Designing a minibinder against a bacterial phosphinothricin N-acetyltransferase

The target enzyme has this sequence: MSLILRPASAADASAIARIYAHAVLHGTATFETLPPSEDEMRGRLAELQAAGLPWLAAEGPDGLLGYAYAGLYRMRAAYRSTLETSIYVAPEAQGRGVGGALLEALIAACARLDARQLVAVIAHPGSEASVALHARFGFVQAGRLTAVGFKHGRWLDTLLMQRDLGQGATSEPTRI

The starting binder, 69 residues long, has this one: MKMTKKELIKELREFGYIVRKVKRDGRAPMWFFWDADAASGIYHVFFDPTDEVLIEFLEEQIEEYKANQ

A model of the two together, with the target as the first chain:
Amino acid sequence: MSLILRPASAADASAIARIYAHAVLHGTATFETLPPSEDEMRGRLAELQAAGLPWLAAEGPDGLLGYAYAGLYRMRAAYRSTLETSIYVAPEAQGRGVGGALLEALIAACARLDARQLVAVIAHPGSEASVALHARFGFVQAGRLTAVGFKHGRWLDTLLMQRDLGQGATSEPTRI
Amino acid sequence: MKMTKKELIKELREFGYIVRKVKRDGRAPMWFFWDADAASGIYHVFFDPTDEVLIEFLEEQIEEYKANQ
């Protein structure tokens, strides 16, 4: 199998919405419960990129295999050097290393922006593959928030995983 | 005389490309190719490629680089 990792564009919005809708309807990787439209996903993509933040697409021979992006962890200004990573892999492409390829490229993109901390917010239970993936890329568990979500008829926790990046806390941040 | 995979990788690295083979526990290796100096942000990734697939790709990238000098 081969793939190309590249910045996403507006043309990817249909495939992004399809991949996300599957996660919304059938998984716990997102706490959204109603799938956003293609137009809404196009708007989210445009807004993130207008803020100078990365949204990457994994393009295979037959279409998009997955995507990943990094947004602000929190909106208040003191958080500006901390990004939250999100990875979604199409169901037909799971278990093939696409998530790992996306995460590697996303970390590199965040490093180029001089991000200093990356956070992954992972639903629990049922996300052992995502935890293992992030651990292989240097994330460590930083906390667990119990029963903060409700989906598929049950209460869900979130695991917080974190890694430093670049100079971390050893120098003043630049602007993102 | 055709260049070997190893010679092609060496030449591509001399052009400034990053070429990485990433081993994964219990999984097929990944090969990453990207031009570290390019602003494109494009990576080519191969999962457990044959030498034939890699050689064809490497030759193509070297040709493109030379054509753009």

The site combines the edge of the target's first strand, beginning at Met1, with a helical surface bearing Ala101, Glu104, Ala105 and Arg112. Target Arg136 and Phe137 lie on a nearby helix. The binder's third strand pairs with the target's first, with backbone hydrogen bonds from binder Tyr43, Val45 and Phe47 to target Leu5, Leu3 and Met1, respectively. All structures and effects on binding here are computed rather than measured, so they may be mistaken. Each variant is compared with the template, the leading design at that point.

What happens when p.Arg27Ile is made in a loop of the starting binder? Predicted affinity rises. The arginine has no consistent partner, whereas isoleucine rests against target Arg136 and Phe137. A branched hydrocarbon probably suits the aromatic ring and the nonpolar stem of Arg136 better than another positive charge does. Nearby binder residues engage too: Val22 meets target Glu104, and Arg24 forms a salt bridge with Glu104 while lying against Phe137. This variant becomes the template.

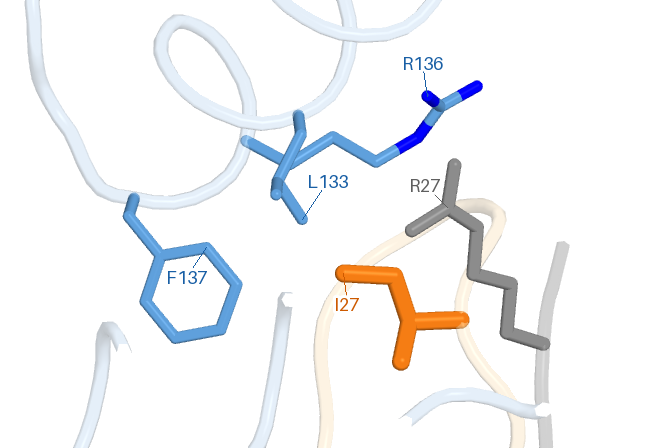
The p.Arg27Ile site, with the old binder overlaid on the new pose, shows the old side chain in gray, the new one in orange and target Leu133, Arg136 and Phe137 in blue. These views use one predicted model apiece and draw its polar contacts as dashes; the text goes by what most predictions agree on, which may be fewer bonds.

How does the binder's third strand respond to p.Phe47Asn? Predicted affinity falls sharply. Besides its backbone bond, Phe47 touches target Met1, Leu3, Gly97 and Ala101, a largely nonpolar patch. With asparagine, the binder cannot be placed reliably on the target. An amide may be costly to strip of water here, and the template keeps phenylalanine.

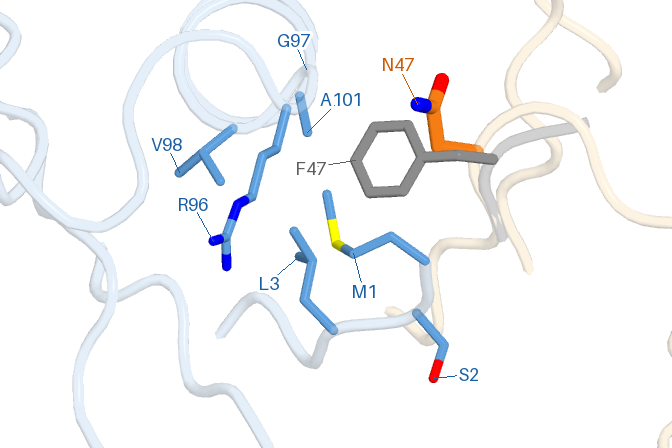
The p.Phe47Asn mutation is shown with target Met1, Leu3, Gly97 and Ala101.

What about p.Phe47Ser at the same position? Here predicted affinity falls, though less steeply. Again the modelled complex is too uncertain to read contacts from. Serine is small and polar, so it presumably cannot cover the patch as the ring does. The template stands.

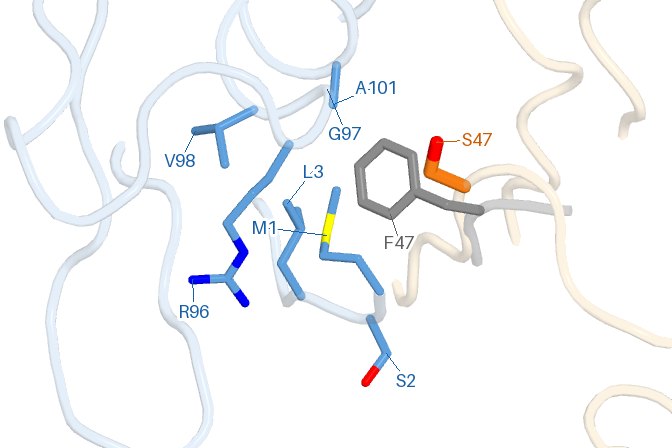
Target Met1, Leu3, Gly97 and Ala101 surround the site of p.Phe47Ser.

What does p.Phe32Leu do in the binder's second strand? It brings a fall in predicted affinity. Phenylalanine lies against target Ala101 and Glu104, but leucine only grazes Glu104, and binder Met30 loses touch with target Gly100. Leucine is also hydrophobic, which suggests that the ring's reach and flat shape matter. Phe32 stays.

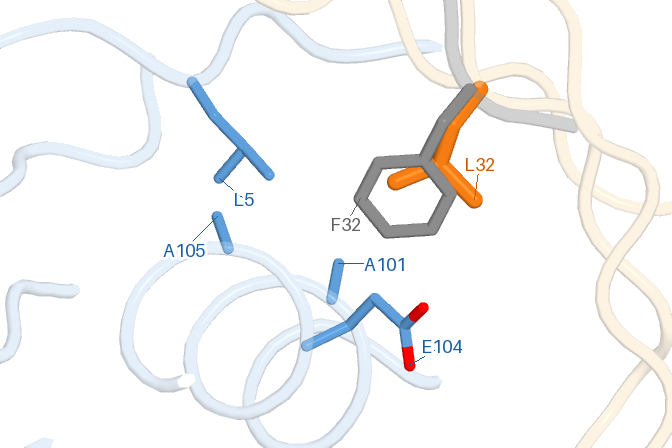
The p.Phe32Leu mutation appears beside target Leu5, Ala101, Glu104 and Ala105.

Back in the third strand, how does p.Phe47Ile fare? With isoleucine, predicted affinity rises. It retains the backbone bond to target Met1 and the packing against Met1 and Gly97, but gives up Leu3 and Ala101, so the contacts do not explain the gain. One possibility is that isoleucine, which favors strands, steadies the pairing while staying nonpolar, as asparagine and serine are not. The template now carries Ile27 and Ile47.

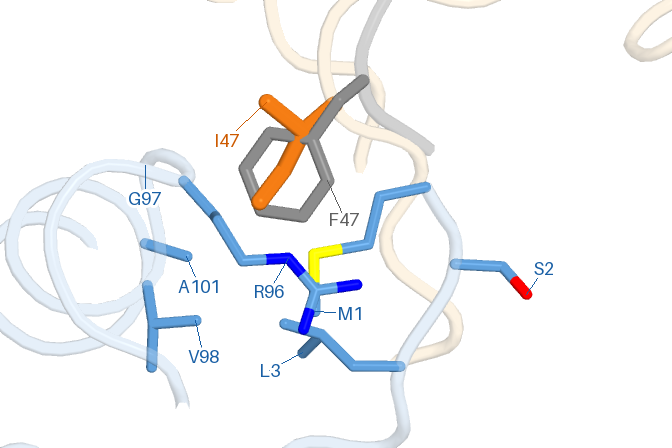
A close-up of p.Phe47Ile includes target Met1, Leu3, Gly97 and Ala101.

What follows from p.Asp25Gly in the binder loop near Ile27? Predicted affinity holds about level. Aspartate and glycine both merely brush target Arg136, so the negative charge apparently contributes little despite the arginine nearby. The mutation is not adopted.

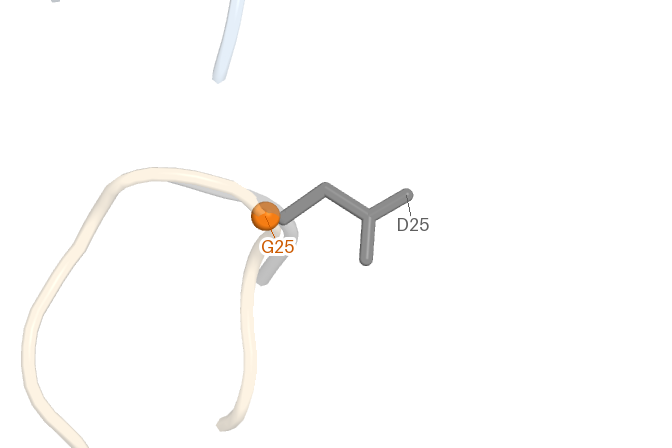
The p.Asp25Gly mutation is shown with no target residue close enough to draw.

How does p.Ile42Phe, just before the third strand, affect the binder? There is little change in predicted affinity. Isoleucine skims target Ile4, Leu5 and Arg6, while phenylalanine settles against Ile4 and Arg6. However, binder Tyr43 loses its packing against target Leu5, and the gain and loss may cancel. Ile42 remains.

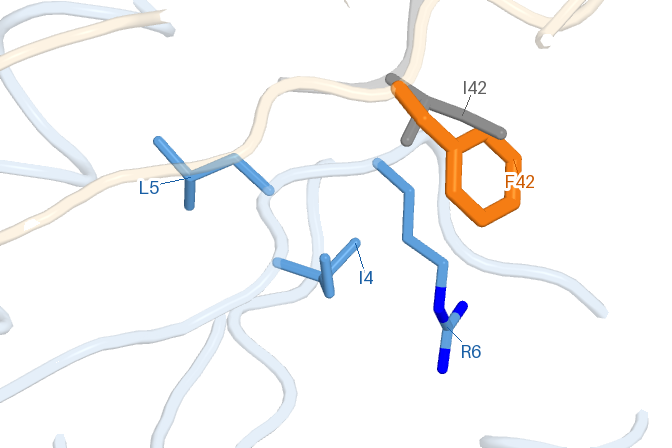
Target Ile4, Leu5 and Arg6 are drawn around p.Ile42Phe.

What comes of adding a hydroxyl with p.Phe32Tyr? Predicted affinity falls. In the current template, Phe32 touches target Leu5, Ala101 and Glu104. Tyrosine keeps Leu5 and Glu104 but trades packing against Ala101 for a hydrogen bond to its backbone. That bond may not repay the cost of burying a polar group. Taken with the leucine result, this points to a snug fit for phenylalanine, which is retained.

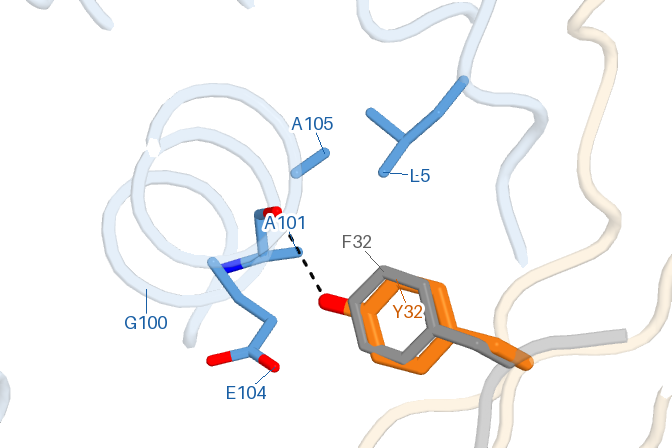
The p.Phe32Tyr mutation is seen with target Leu5, Ala101, Glu104 and Ala105.

Where does p.Val22Ala/p.Ile47Asp, in the first and third strands, take the design? Predicted affinity falls a long way. In the template, Val22 touches target Glu104 and Ile47 touches Met1 and Gly97, but the variant yields no trustworthy arrangement. Alanine shortens one side chain, and aspartate brings charge to a nonpolar patch. The earlier polar substitutions at 47 make aspartate a suspect, although the effects cannot be separated. Neither mutation is kept.

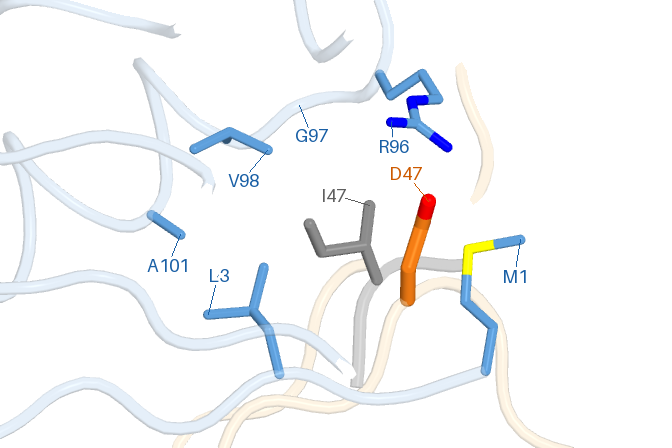
The p.Ile47Asp mutation of this pair is shown with target Met1, Leu3 and Gly97.

What if p.Asp25Lys reverses a charge in the binder's loop? Predicted affinity hardly moves. Lysine, like aspartate, has only glancing contact with target Arg136. Since negative, positive and absent side chains perform alike, this one probably faces mostly water. The template is unchanged.

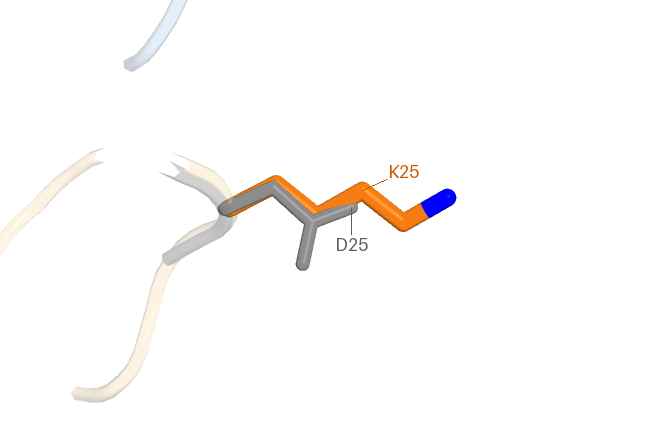
No target residue lies near enough to appear in this view of p.Asp25Lys.

What is the effect of p.Arg24Gln/p.Met30Val, in that loop and the second strand? The result is a large fall in predicted affinity. Arg24, although close to the like-charged target Arg163, provides the salt bridge to Glu104 and leans on Phe137. Glutamine replaces these with a hydrogen bond to the backbone of target Arg136. Met30 covers target Gly100 and Ala101, whereas the shorter valine finds no lasting contact. Binder Ile27 also loses Phe137. Either mutation could be responsible, and both are dropped.

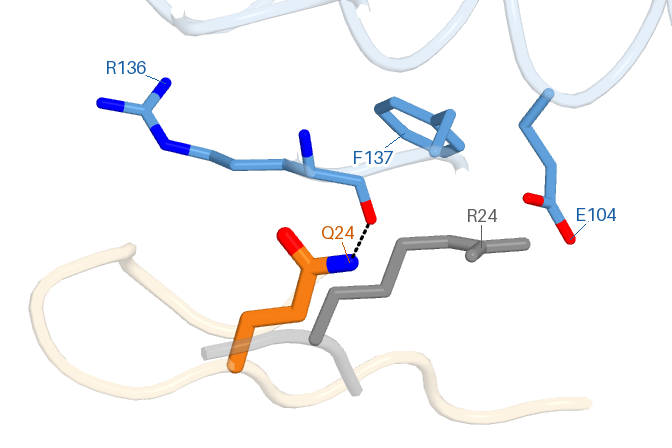
The p.Arg24Gln mutation of this pair is drawn with target Glu104, Arg136 and Phe137.

How does p.Gly41Ile/p.Phe46Leu, before and within the third strand, compare? Predicted affinity rises sharply. Gly41 only skirts target Leu5, Arg6 and Pro7, while isoleucine reaches Arg112, whose long stem can accommodate a nonpolar neighbor. Leu46 touches target Ser2, just as phenylalanine does. Binder Ile42 also gains packing against target Arg6, and Tyr43 against Ala105. The new contacts cluster near position 41, but neither mutation is tested alone, so the credit belongs to the pair. Both enter the template.

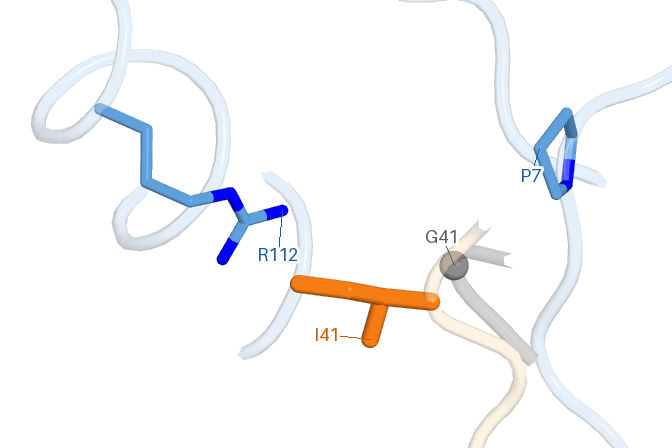
The p.Gly41Ile mutation of this pair is shown beside target Pro7 and Arg112.

What happens with p.Ile42Arg/p.Tyr43Asp, where the third strand begins? This time predicted affinity falls steeply. Arginine keeps the contact of Ile42 with target Arg6 and adds Ile4. Aspartate preserves the backbone bond to target Leu5, but loses tyrosine's packing against Leu5 and Ala105 and its hydrogen bond to Arg112. Binder Phe32 also parts from target Ala101. Losing the ring is a plausible cause, though placing a positive charge beside Arg6 may contribute. The template keeps Ile42 and Tyr43.

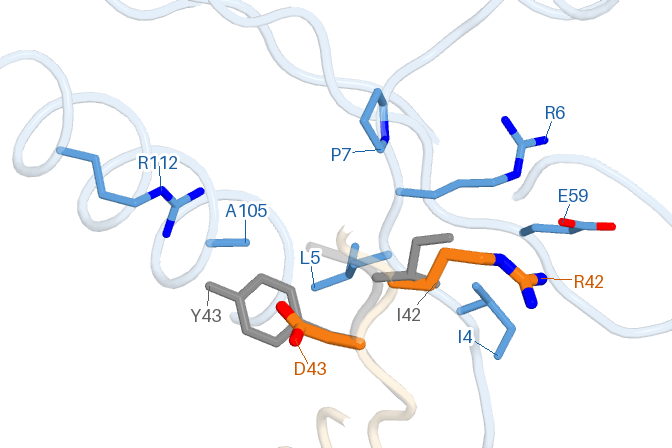
The p.Ile42Arg/p.Tyr43Asp pair appears with target Ile4, Leu5, Arg6, Ala105 and Arg112.

How does the binder take to p.Arg24Glu/p.Ile47Thr? Its predicted affinity falls far below the template's. No dependable pose emerges to compare with the contacts of Arg24 at target Glu104 and Phe137, or of Ile47 at Met1 and Gly97. Glutamate could repel Glu104, and threonine, though branched like isoleucine, brings a hydroxyl to the nonpolar patch. Their shares of the loss are unknown, and neither is carried forward.

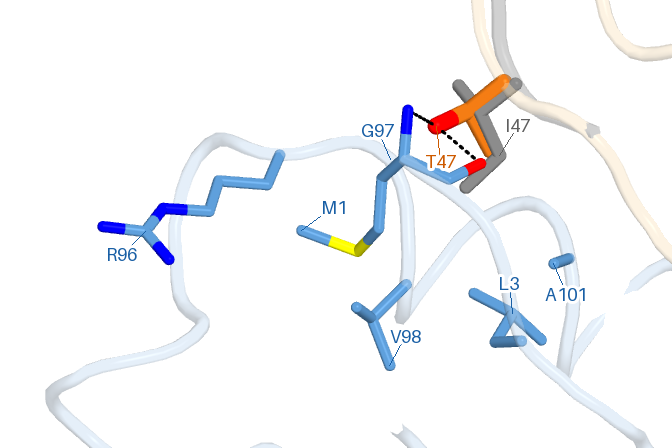
The p.Ile47Thr mutation of this pair is viewed with target Met1, Leu3 and Gly97.

What does p.Arg24Asn do by itself? Predicted affinity falls. Asparagine hydrogen-bonds to the backbone of target Arg136, as glutamine does, but loses the Glu104 salt bridge and the contact with Phe137. Arginine's charge and length thus seem to outweigh any repulsion from target Arg163, and it stays.

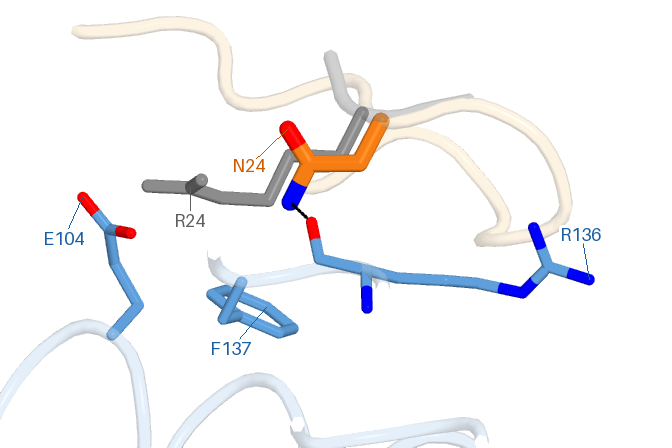
Target Glu104, Arg136 and Phe137 frame p.Arg24Asn.

The best design overall is p.Arg27Ile/p.Gly41Ile/p.Phe46Leu/p.Phe47Ile, with a confidently modelled interface and a predicted affinity far above that of the start.

Its sequence is: MKMTKKELIKELREFGYIVRKVKRDGIAPMWFFWDADAASIIYHVLIDPTDEVLIEFLEEQIEEYKANQ

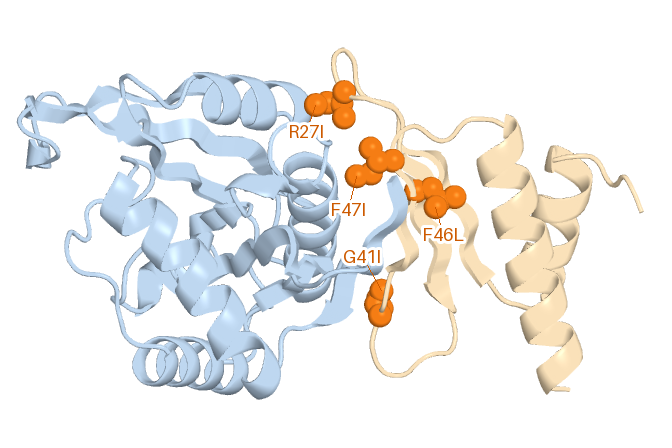
The whole final complex shows the target in pale blue, the binder in pale orange and the side chains that differ from the start as orange spheres.

Against this target, the predictions favor a binder strand paired with the target's first through binder positions 43, 45 and 47. They favor a nonpolar side chain at 47, with isoleucine ahead of phenylalanine, and phenylalanine at 32 over target Ala101 and Glu104. In the binder's loop, they favor arginine at 24 to reach target Glu104 and Phe137, and isoleucine at 27 against Arg136 and Phe137. Ile41, beside target Arg112, is favored together with Leu46. Val22, Met30 and Tyr43 look worth keeping, though they are altered only in pairs. Position 25 tolerates varied chemistry, and 42 accepts isoleucine or phenylalanine. The changes to avoid, by these predictions, are polar side chains at 47, leucine or tyrosine at 32, and loss of the long, positive side chain at 24.